The nanobody covered a patch of Helicobacter diaminopimelate epimerase where the end of a helix and its following loop lay beside a strand and a second loop. All structures and binding effects here were model predictions, and experiments might show otherwise.

Target sequence: MQFIKYSSSGNDFLVFHTDVCDNGTRASLARRVCERHNGIGADGMVVLIPAKNVDYAYEWEFYNADGSRAKMCGNASRSVGHYAYTEGIAPRTHCFLSEVGLIGIELDKDDTTLVQSDLGVYTLIQEHIIESNPYGVDSWSLLDTGVPHLVGFVECENALPTKRDTILRDLRVKYNANITLVCVGAERIEYMTYERGVEDITLACGTGAAAAFVLALRNGLCENKAVLIPPSKETLWLSLGVDSHILFKGEVKRIARCDWFLGE

Starting nanobody, numbered sequentially along the chain: EVQLQASGGGLVQAGGSLRLSCAASRSDFSIYSSGWYRQAPGKQRELVASIFPNGDTNYPDSVKGRFAISRDNAENTVYLQMNSLKPEDTAVYYCNTRRGLRAEFWGQGTQVTVSS

Backbone model:
Amino acid sequence: MQFIKYSSSGNDFLVFHTDVCDNGTRASLARRVCERHNGIGADGMVVLIPAKNVDYAYEWEFYNADGSRAKMCGNASRSVGHYAYTEGIAPRTHCFLSEVGLIGIELDKDDTTLVQSDLGVYTLIQEHIIESNPYGVDSWSLLDTGVPHLVGFVECENALPTKRDTILRDLRVKYNANITLVCVGAERIEYMTYERGVEDITLACGTGAAAAFVLALRNGLCENKAVLIPPSKETLWLSLGVDSHILFKGEVKRIARCDWFLGE
Amino acid sequence: EVQLQASGGGLVQAGGSLRLSCAASRSDFSIYSSGWYRQAPGKQRELVASIFPNGDTNYPDSVKGRFAISRDNAENTVYLQMNSLKPEDTAVYYCNTRRGLRAEFWGQGTQVTVSS
């Protein structure tokens, strides 16, 4: 069987489509193909399946490398959107159904490697949180952009952490949330996220970019669109769409077509 | 149910051109996309052109700039113009129409043979 390997912001996925219902074997398939040494290697496997009605182009089955089902990933949605377009399944602009609802996709008309996904709306949980820290954060905000983030703003002359530390871990545990630090420059916003479950700083957290953007916008530090720079140093574009939906745009890399020989 | 009939294949010299046609028994191009696929012996079927309801087209790099897909609503017909043909383009060519992954219909194939 054939997979297309994608990378979006350093998150790699094995993608294929089928009209065959899962018979309980796809979790095992995901573990086998995602395995780095005996498989193809990826962070997850995404399967496009037929839509149940005319309101969207397809649905997905999204598996983590351990075979567990995932609900949403902005990086995976961008890869899947590019896959659907290049495979003739959907046009540049479409939507698909995930476990968290409809996901909007738009490939850039001039450069189809730039893919925008609609991350939906955010929920502000708490503001004005005071936590002692070495980063210079005076107050934190807790919000949900698909997963919870504790967000603090720092002066850009102070470098953002590049390595995990015990303060990030302790905050993550205390709030049961990702920890996102943000500095707002004249032309771009830099951020990093200590990600729950990974327990480390990740290369480009999409929900973290969303959290940084909406709080910068709420605090009057940017307009309704901004350039964000994650630890990977790639360029991400965030904007606010209709009904205050957060739009997340970045490069998608179609890495390889893979023929899998070891069966389903 | 939609019935599709692909035609226009044949034998052509390298560097030549062919135009394939895919007549549909009925079609609504405002809803359904159309595609041309090819399959060489011992190989997987591959997409060579798509046209979506909004008029967007898509081509793999192997044929981009040489192949062009188009459609005619009045004739319920999709076309594939193939220029600068190469021996590697030798395959059975199929057309399809679909709505995402939900409704997919295939035509019978037409043989294209490109001699060196």
């Amino acid at each position: 069987m054939q997979f297309i390997k994608y990378s979006s912001s350093g998150n790699d996925f094995l993608v294929f489509h089928t009209d065959v219902c899962d018979n309980g074997t796809r979790a095992s398939l995901a573990r086998r193909v995602c395995e780095r040494h005996n498989g193809i290697g990826a962070d997850g496997m995404v399967v496009l399946i037929p839509a149940k009605n005319v309101d969207y182009a397809y649905e997905w089955e999204f598996y983590n490398a351990d075979g567990s089902r995932a609900k949403m990933c902005g990086n995976a949605s961008r890869s899947v959107g590019h896959y659907a377009y290049t495979e003739g399944i959907a046009p540049r602009t479409h939507c698909f159904l995930s476990e968290v609802g409809l996901i909007g996709i738009e490939l850039d008309k001039d450069d189809t490697t730039l893919v925008q996904s609609d991350l939906g709306v955010y929920t502000l949980i708490q503001e004005h949180i005071i936590e002692s820290n070495p980063y210079g954060v005076d107050s934190w905000s807790l919000l949900d952009t698909g997963v919870p983030h504790l967000v603090g703003f720092v002066e850009c002359e102070n470098a953002l952490p590049t390595k995990r530390d015990t303060i990030l871990r302790d905050l993550r545990v205390k709030y049961n949330a990702n920890i996102t630090l943000v500095c707002v420059g004249a032309e771009r916003i830099e951020y990093m996220t200590y990600e729950r479950g990974v327990e480390d700083i990740t290369l480009a957290c999409g929900t973290g970019a969303a959290a940084a953007f909406v709080l910068a916008l709420r605090n009057g530090l940017c307009e309704n669109k901004a350039v964000l720079i994650p630890p990977s140093k790639e360029t991400l574009w965030l904007s606010l769409g209709v009904d205050s939906h957060i739009l997340f745009k970045g490069e998608v890399k179609r890495i390889a077509r893979c023929d899998w020989f070891l069966g389903e | 149910e939609v019935q599709l009939q692909a035609s226009g294949g044949g034998l052509v010299q390298a560097g030549g051109s062919l135009r394939l046609s895919c007549a549909a028994s009925r079609s609504d191009f405002s809803i359904y996309s159309s595609g041309w696929y090819r399959q060489a012996p011992g190989k997987q079927r591959e997409l060579v052109a798509s046209i979506f309801p909004n008029g967007d087209t898509n081509y793999p790099d192997s044929v981009k700039g040489r192949f062009a897909i188009s459609r005619d609503n009045a004739e319920n017909t999709v076309y594939l113009q193939m220029n600068s043909l190469k021996p590697e383009d030798t395959a059975v060519y199929y057309c399809n129409t679909r709505r995402g992954l939900r409704a997919e219909f295939w035509g019978q194939g037409t043989q294209v043979t490109v001699s060196s």

The binder's CDR2 loop lay along target Tyr85 to Pro91, while CDR3 reached target His17 and the stretch from Leu48 to Lys52. Each variant was built on, and compared with, the best design so far, called the template. Edited residues always belong to the binder.

The first edit was Gly100 to Asn, in CDR3, where glycine only grazed target Ile89. Predicted affinity was higher, and this variant became the template. Asn100 packed against target Ala57 and formed a backbone-to-backbone hydrogen bond with target Ala51, which probably helped anchor the loop.

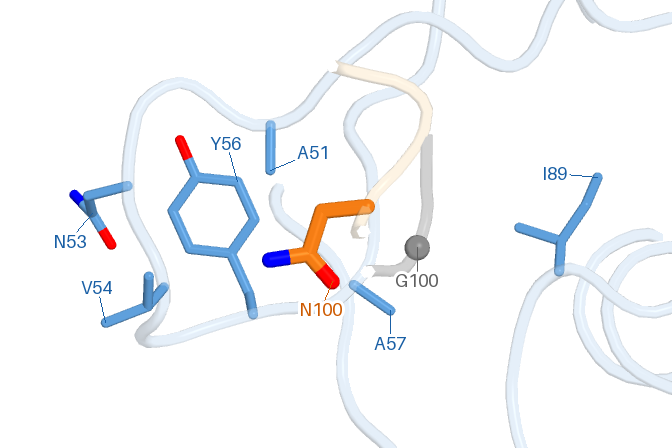
Gly100 to Asn near target Ala51, Ala57 and Ile89, with the old side chain gray, the new one orange and target residues blue. Only one of the repeated predictions is pictured each time, with dashes for its possible hydrogen bonds; a bond that most other predictions lack is treated as absent in the text.

Next, Phe52 to Leu was paired with Asn100 to Gln. Phe52, in CDR2, rested on target Tyr85, Gly88, Ala90 and Pro91, while Asn100 held its new contacts. Predicted affinity was much lower, and no reliable binding arrangement emerged. Either the missing ring or the longer amide could have been responsible.

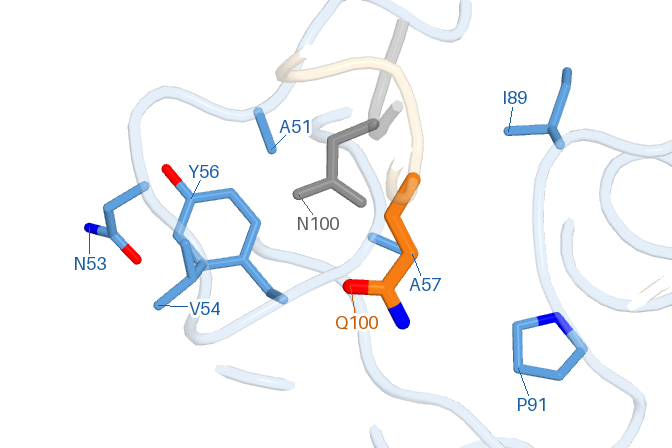
Asn100 to Gln beside target Ala51, Val54 and Ala57.

Asp56 to Lys came with Asn100 to Asp. Asp56, in CDR2, touched target Pro91 and held target Arg92 through a salt bridge and a backbone hydrogen bond; Asn100 met target Ala51 and Ala57. The pair gave far lower predicted affinity and no dependable placement. Lysine would face a like charge in Arg92, although the new charge at position 100 may also have mattered.

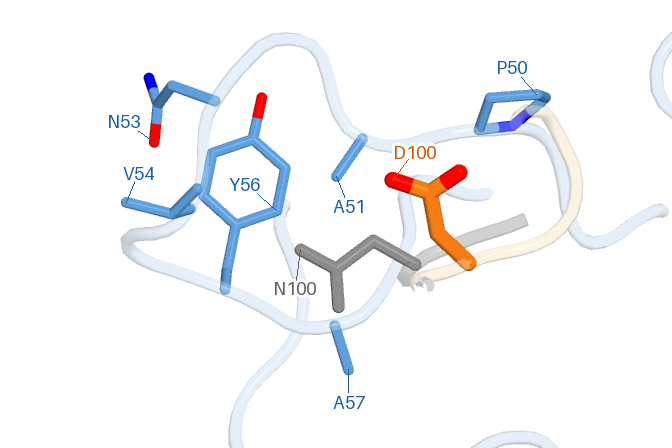
Asn100 to Asp, overlaid on the earlier pose, near target Ala51 and Ala57.

Another variant combined Phe52 to Leu, at the target's Tyr85 to Pro91 patch, with Arg102 to Val. Arg102, in CDR3, hydrogen-bonded to the backbone of target Ala51 and Lys52 and leaned on Lys52. Predicted affinity was far lower, with the docking unresolved. Both loops had given up a large contacting side chain, so the cause was ambiguous.

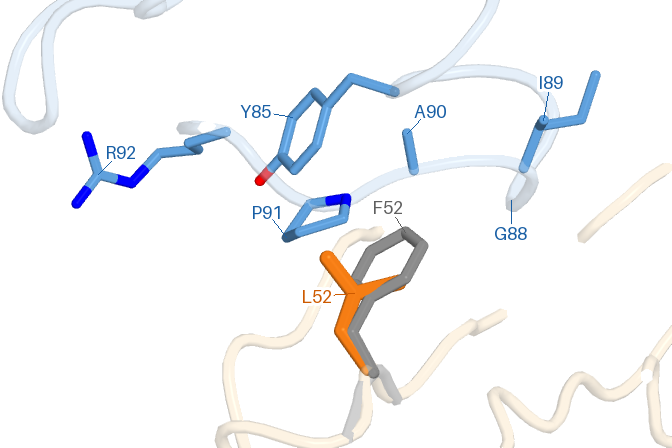
Phe52 to Leu, overlaid on the earlier pose, with target Tyr85, Gly88 and Pro91.

Phe52 to Ile altered the same patch, alongside Arg98 to Lys in CDR3, where arginine brushed target Glu87, Gly88 and Ile89. Much lower predicted affinity followed, without a trustworthy complex. Lysine kept the charge, making the lost ring the likelier, though unproven, cause.

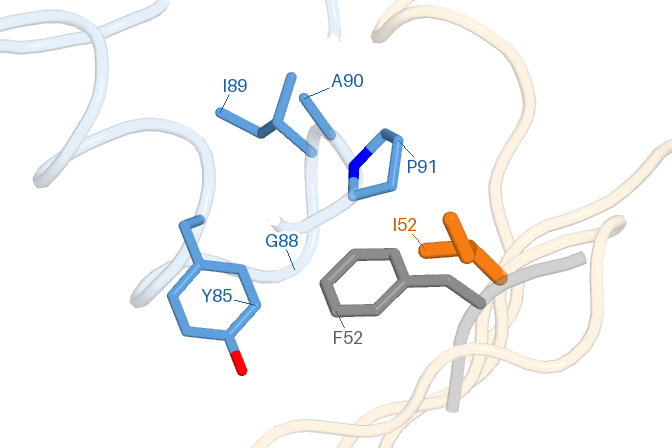
Phe52 to Ile facing target Tyr85, Ala90 and Pro91.

Ser50 to Lys changed a CDR2 residue in faint contact with target Gly88. This edit alone left predicted affinity far lower and the binder's position uncertain. A long, charged side chain probably had no room so near the target backbone.

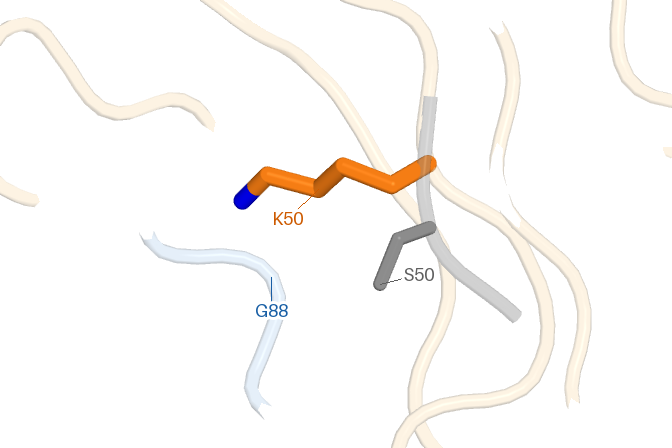
Ser50 to Lys next to target Gly88.

Leu101 to Val and Arg102 to Glu were tested together in CDR3. Leu101 nestled among target His17, Leu48, Ile49, Pro50 and Ile89, and Arg102 bonded to the target backbone. Predicted affinity came out much lower. Val101 no longer reached Leu48, Glu102 touched only Pro50, and Asn100 lost its bond to target Ala51, suggesting a looser grip across the loop.

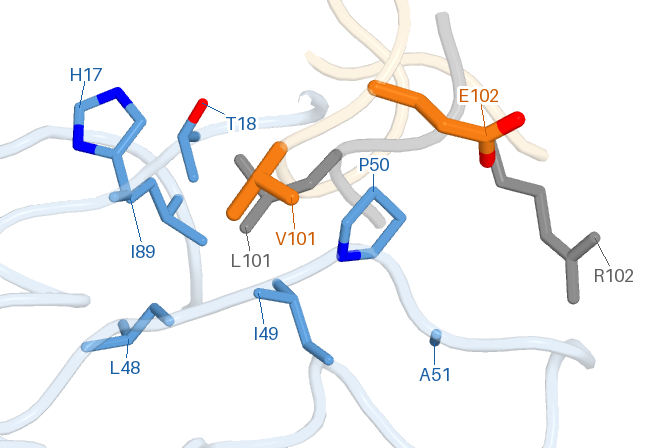
Leu101 to Val and Arg102 to Glu among target His17, Leu48, Pro50 and Ile89.

Asn58 to Tyr accompanied Arg102 to Phe. Asn58, in CDR2, touched target Tyr85 and hydrogen-bonded to its backbone, while Arg102 held target Ala51 and Lys52. With higher predicted affinity, this variant became the template. The binder's Tyr58 covered target Tyr85 and Thr86, Phe102 met target Pro50, and Arg98 gained a bond to the backbone of target Gly88, although Asn100 lost its contacts. Broader packing may have outweighed the lost hydrogen bonds, but neither edit could be credited separately.

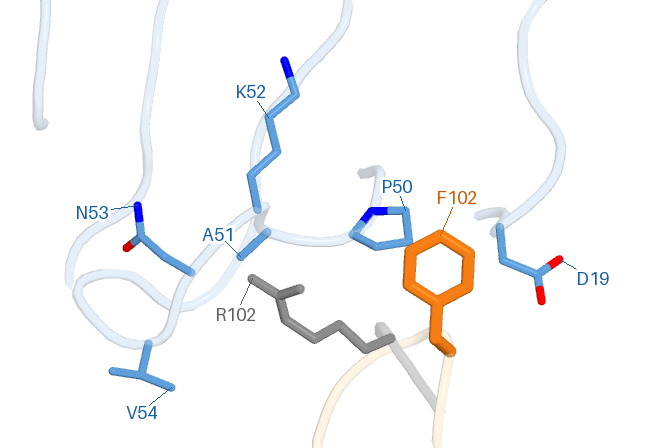
Arg102 to Phe beside target Pro50, Ala51 and Lys52.

Phe52 to Leu was then tried alone, replacing the ring that lay on target Tyr85, Gly88, Ala90 and Pro91. Predicted affinity was much lower, and no credible pose was found. This edit could therefore have accounted for the losses in earlier pairs containing it. Leucine is hydrophobic too, so the patch probably needed phenylalanine's broad, flat face.

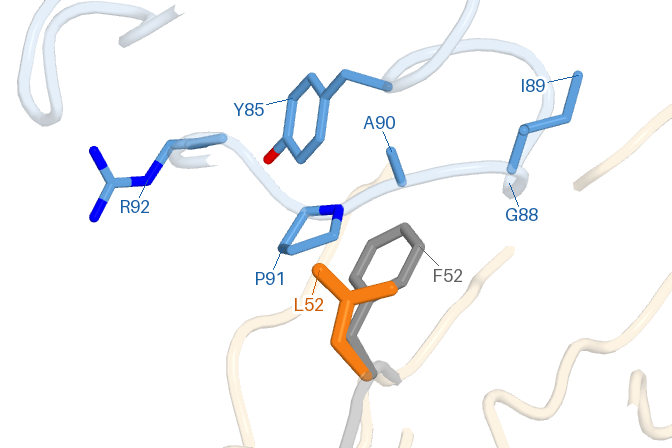
Phe52 to Leu, overlaid on the earlier pose, against target Tyr85, Ala90 and Pro91.

Tyr58 to His and Phe102 to Ala shrank the residues touching target Tyr85 and Thr86, and target Pro50, respectively. Predicted affinity was about the same, and the template stayed. Both replacements kept those contacts, although Arg98's bond to target Gly88 disappeared, as did framework Gln44's bonds to target Gln2 and Asp259. Neither large ring seemed essential in this setting.

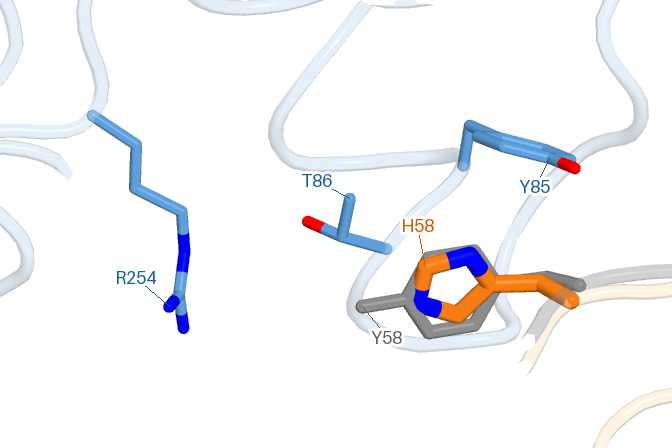
Tyr58 to His near target Tyr85 and Thr86.

Asp56 to Tyr replaced the acid that packed against target Pro91 and Arg92 and paired with the arginine's charge. The result was far lower predicted affinity, with no settled docking. Losing the salt bridge was a likely reason, and tyrosine's bulk may have contributed.

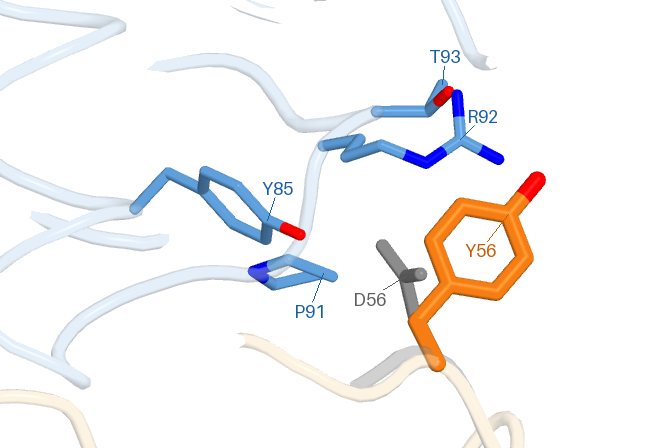
Asp56 to Tyr, overlaid on the earlier pose, by target Pro91 and Arg92.

Tyr58 to His, over target Tyr85 and Thr86, returned with Leu101 to Trp, in the hydrophobic cluster around target Ile49 and Ile89. Predicted affinity proved much lower. His58 and Trp101 kept the old contacts, Trp101 added target Thr18, and Phe102 spread onto target Ala51 to Asn53, while Gln44, Asp56 and Arg98 each lost an interaction. Since His58 had been tolerated earlier, tryptophan's bulk was the likelier cause, perhaps shifting the binder.

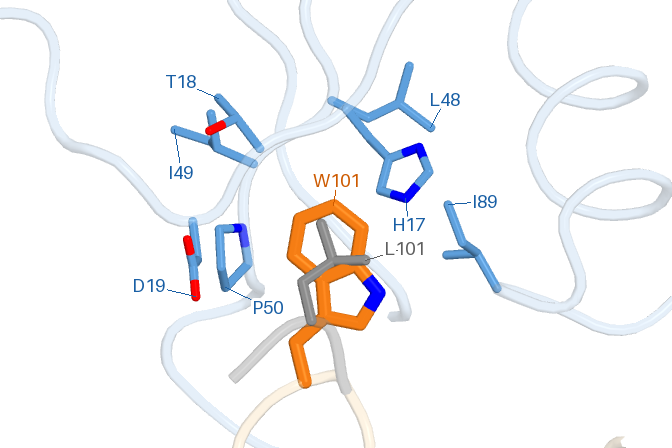
Leu101 to Trp among target His17, Thr18, Ile49 and Ile89.

Asp56 to Glu lengthened the partner of target Arg92, while Asn100 to Gly removed a side chain that by then had no consistent contact. Predicted affinity was higher, making this the template. Glu56 kept the salt bridge but lost the Pro91 contact and the backbone bond, and Gly100 skimmed target Ala57 and Ile89. In the binder's framework, Tyr37 gained a bond to the backbone of target Glu87, Leu47 reached target Gly88, and Gln44 traded its hydrogen bonds for packing on target Gln2. A longer acid, a more flexible loop, or both may have let the binder reseat.

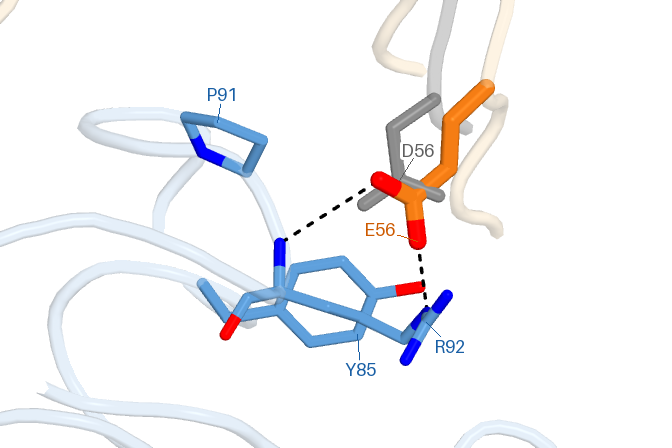
Asp56 to Glu beside target Pro91 and Arg92.

Phe52 to Met, on the target's Tyr85 to Pro91 patch, was combined with Leu101 to Trp. Leu101 now touched target His17, Leu48, Ile49, Tyr58 and Ile89, and its backbone bonded to that of target Ala57. Predicted affinity was far lower, and the complex could not be modelled with confidence. Losing the ring or crowding the cluster could each explain this.

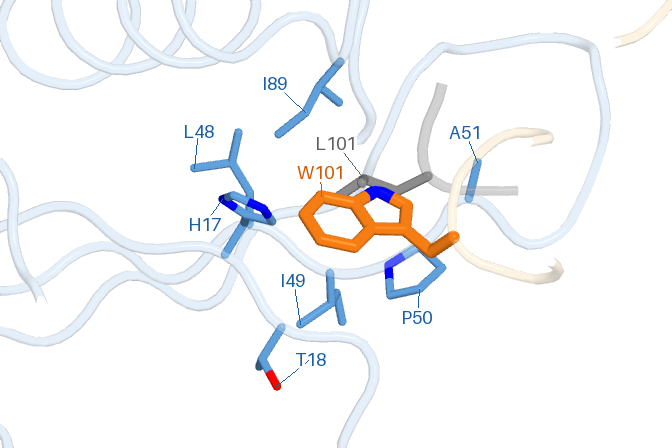
Leu101 to Trp near target His17, Leu48, Ile49 and Ile89.

Thr57 to Trp enlarged a CDR2 residue that scarcely met target Tyr85. Predicted affinity was essentially unchanged, so the template was kept. Trp57 bonded to Tyr85 through its own backbone, and its ring probably pointed away from the target.

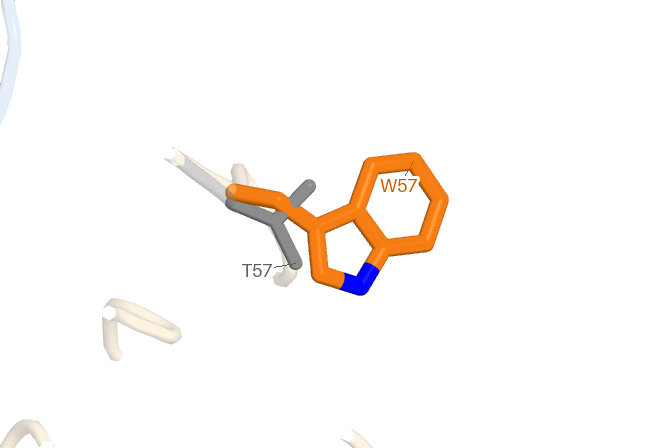
Thr57 to Trp, with no target residue near enough to draw.

Phe102 to Pro replaced a ring that now lay along target Ala51, Lys52, Asn53 and Val54. Much lower predicted affinity resulted. Pro102 only grazed target His17, and the recently gained framework contacts vanished. Because alanine had been tolerated on an earlier template, proline's backbone constraint may have mattered beyond the lost packing.

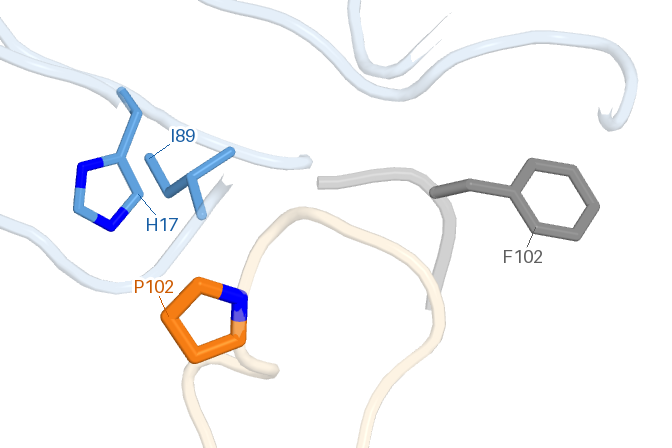
Phe102 to Pro near target His17 and Ile89, with the old binder overlaid on the new pose.

Phe52 to Leu, again over target Tyr85 to Pro91, was joined by Gly100 to Ser, where glycine lightly touched target Ala57 and Ile89. Predicted affinity was much lower, with no convincing placement. Leucine had already had this effect alone, so little could be inferred about serine.

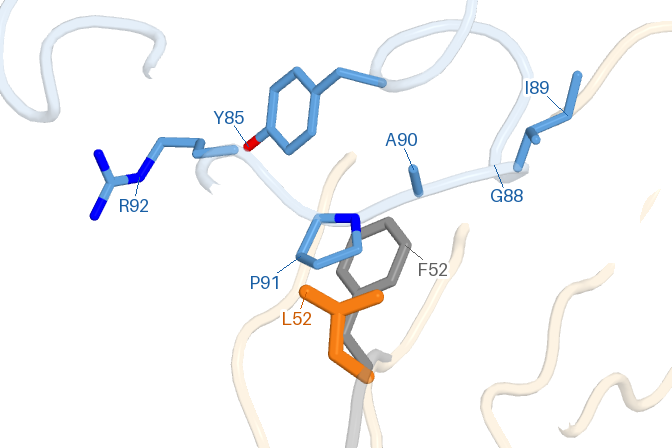
Phe52 to Leu, overlaid on the earlier pose, near target Tyr85, Gly88 and Pro91.

The best design overall carried Asp56 to Glu, Asn58 to Tyr and Arg102 to Phe, with position 100 back at glycine. Its predicted affinity was far higher than the starting design's, and its interface was modelled confidently.

Final sequence: EVQLQASGGGLVQAGGSLRLSCAASRSDFSIYSSGWYRQAPGKQRELVASIFPNGETYYPDSVKGRFAISRDNAENTVYLQMNSLKPEDTAVYYCNTRRGLFAEFWGQGTQVTVSS

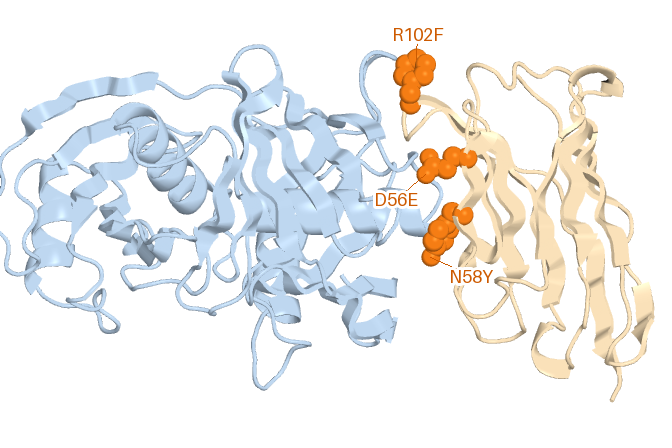
The final complex, with the target pale blue, the binder pale orange and side chains differing from the start as orange spheres.

On this target, the predictions favored three anchors: a flat phenylalanine at binder position 52 over target Tyr85 to Pro91, an acid at 56 facing target Arg92, and a medium-sized hydrophobic leucine at 101 among target His17, Leu48, Ile49 and Ile89. Tyr58 and Phe102 supplied packing on the target's helix and second loop, although smaller residues were tolerated there on an earlier template. Position 57 accepted bulk, and the preference at 100 seemed to depend on context. The predictions argued against losing the ring at 52, removing the acid at 56, and placing lysine at 50 or proline at 102. Resizing Leu101 also looked unfavorable, though it was only tested alongside other edits.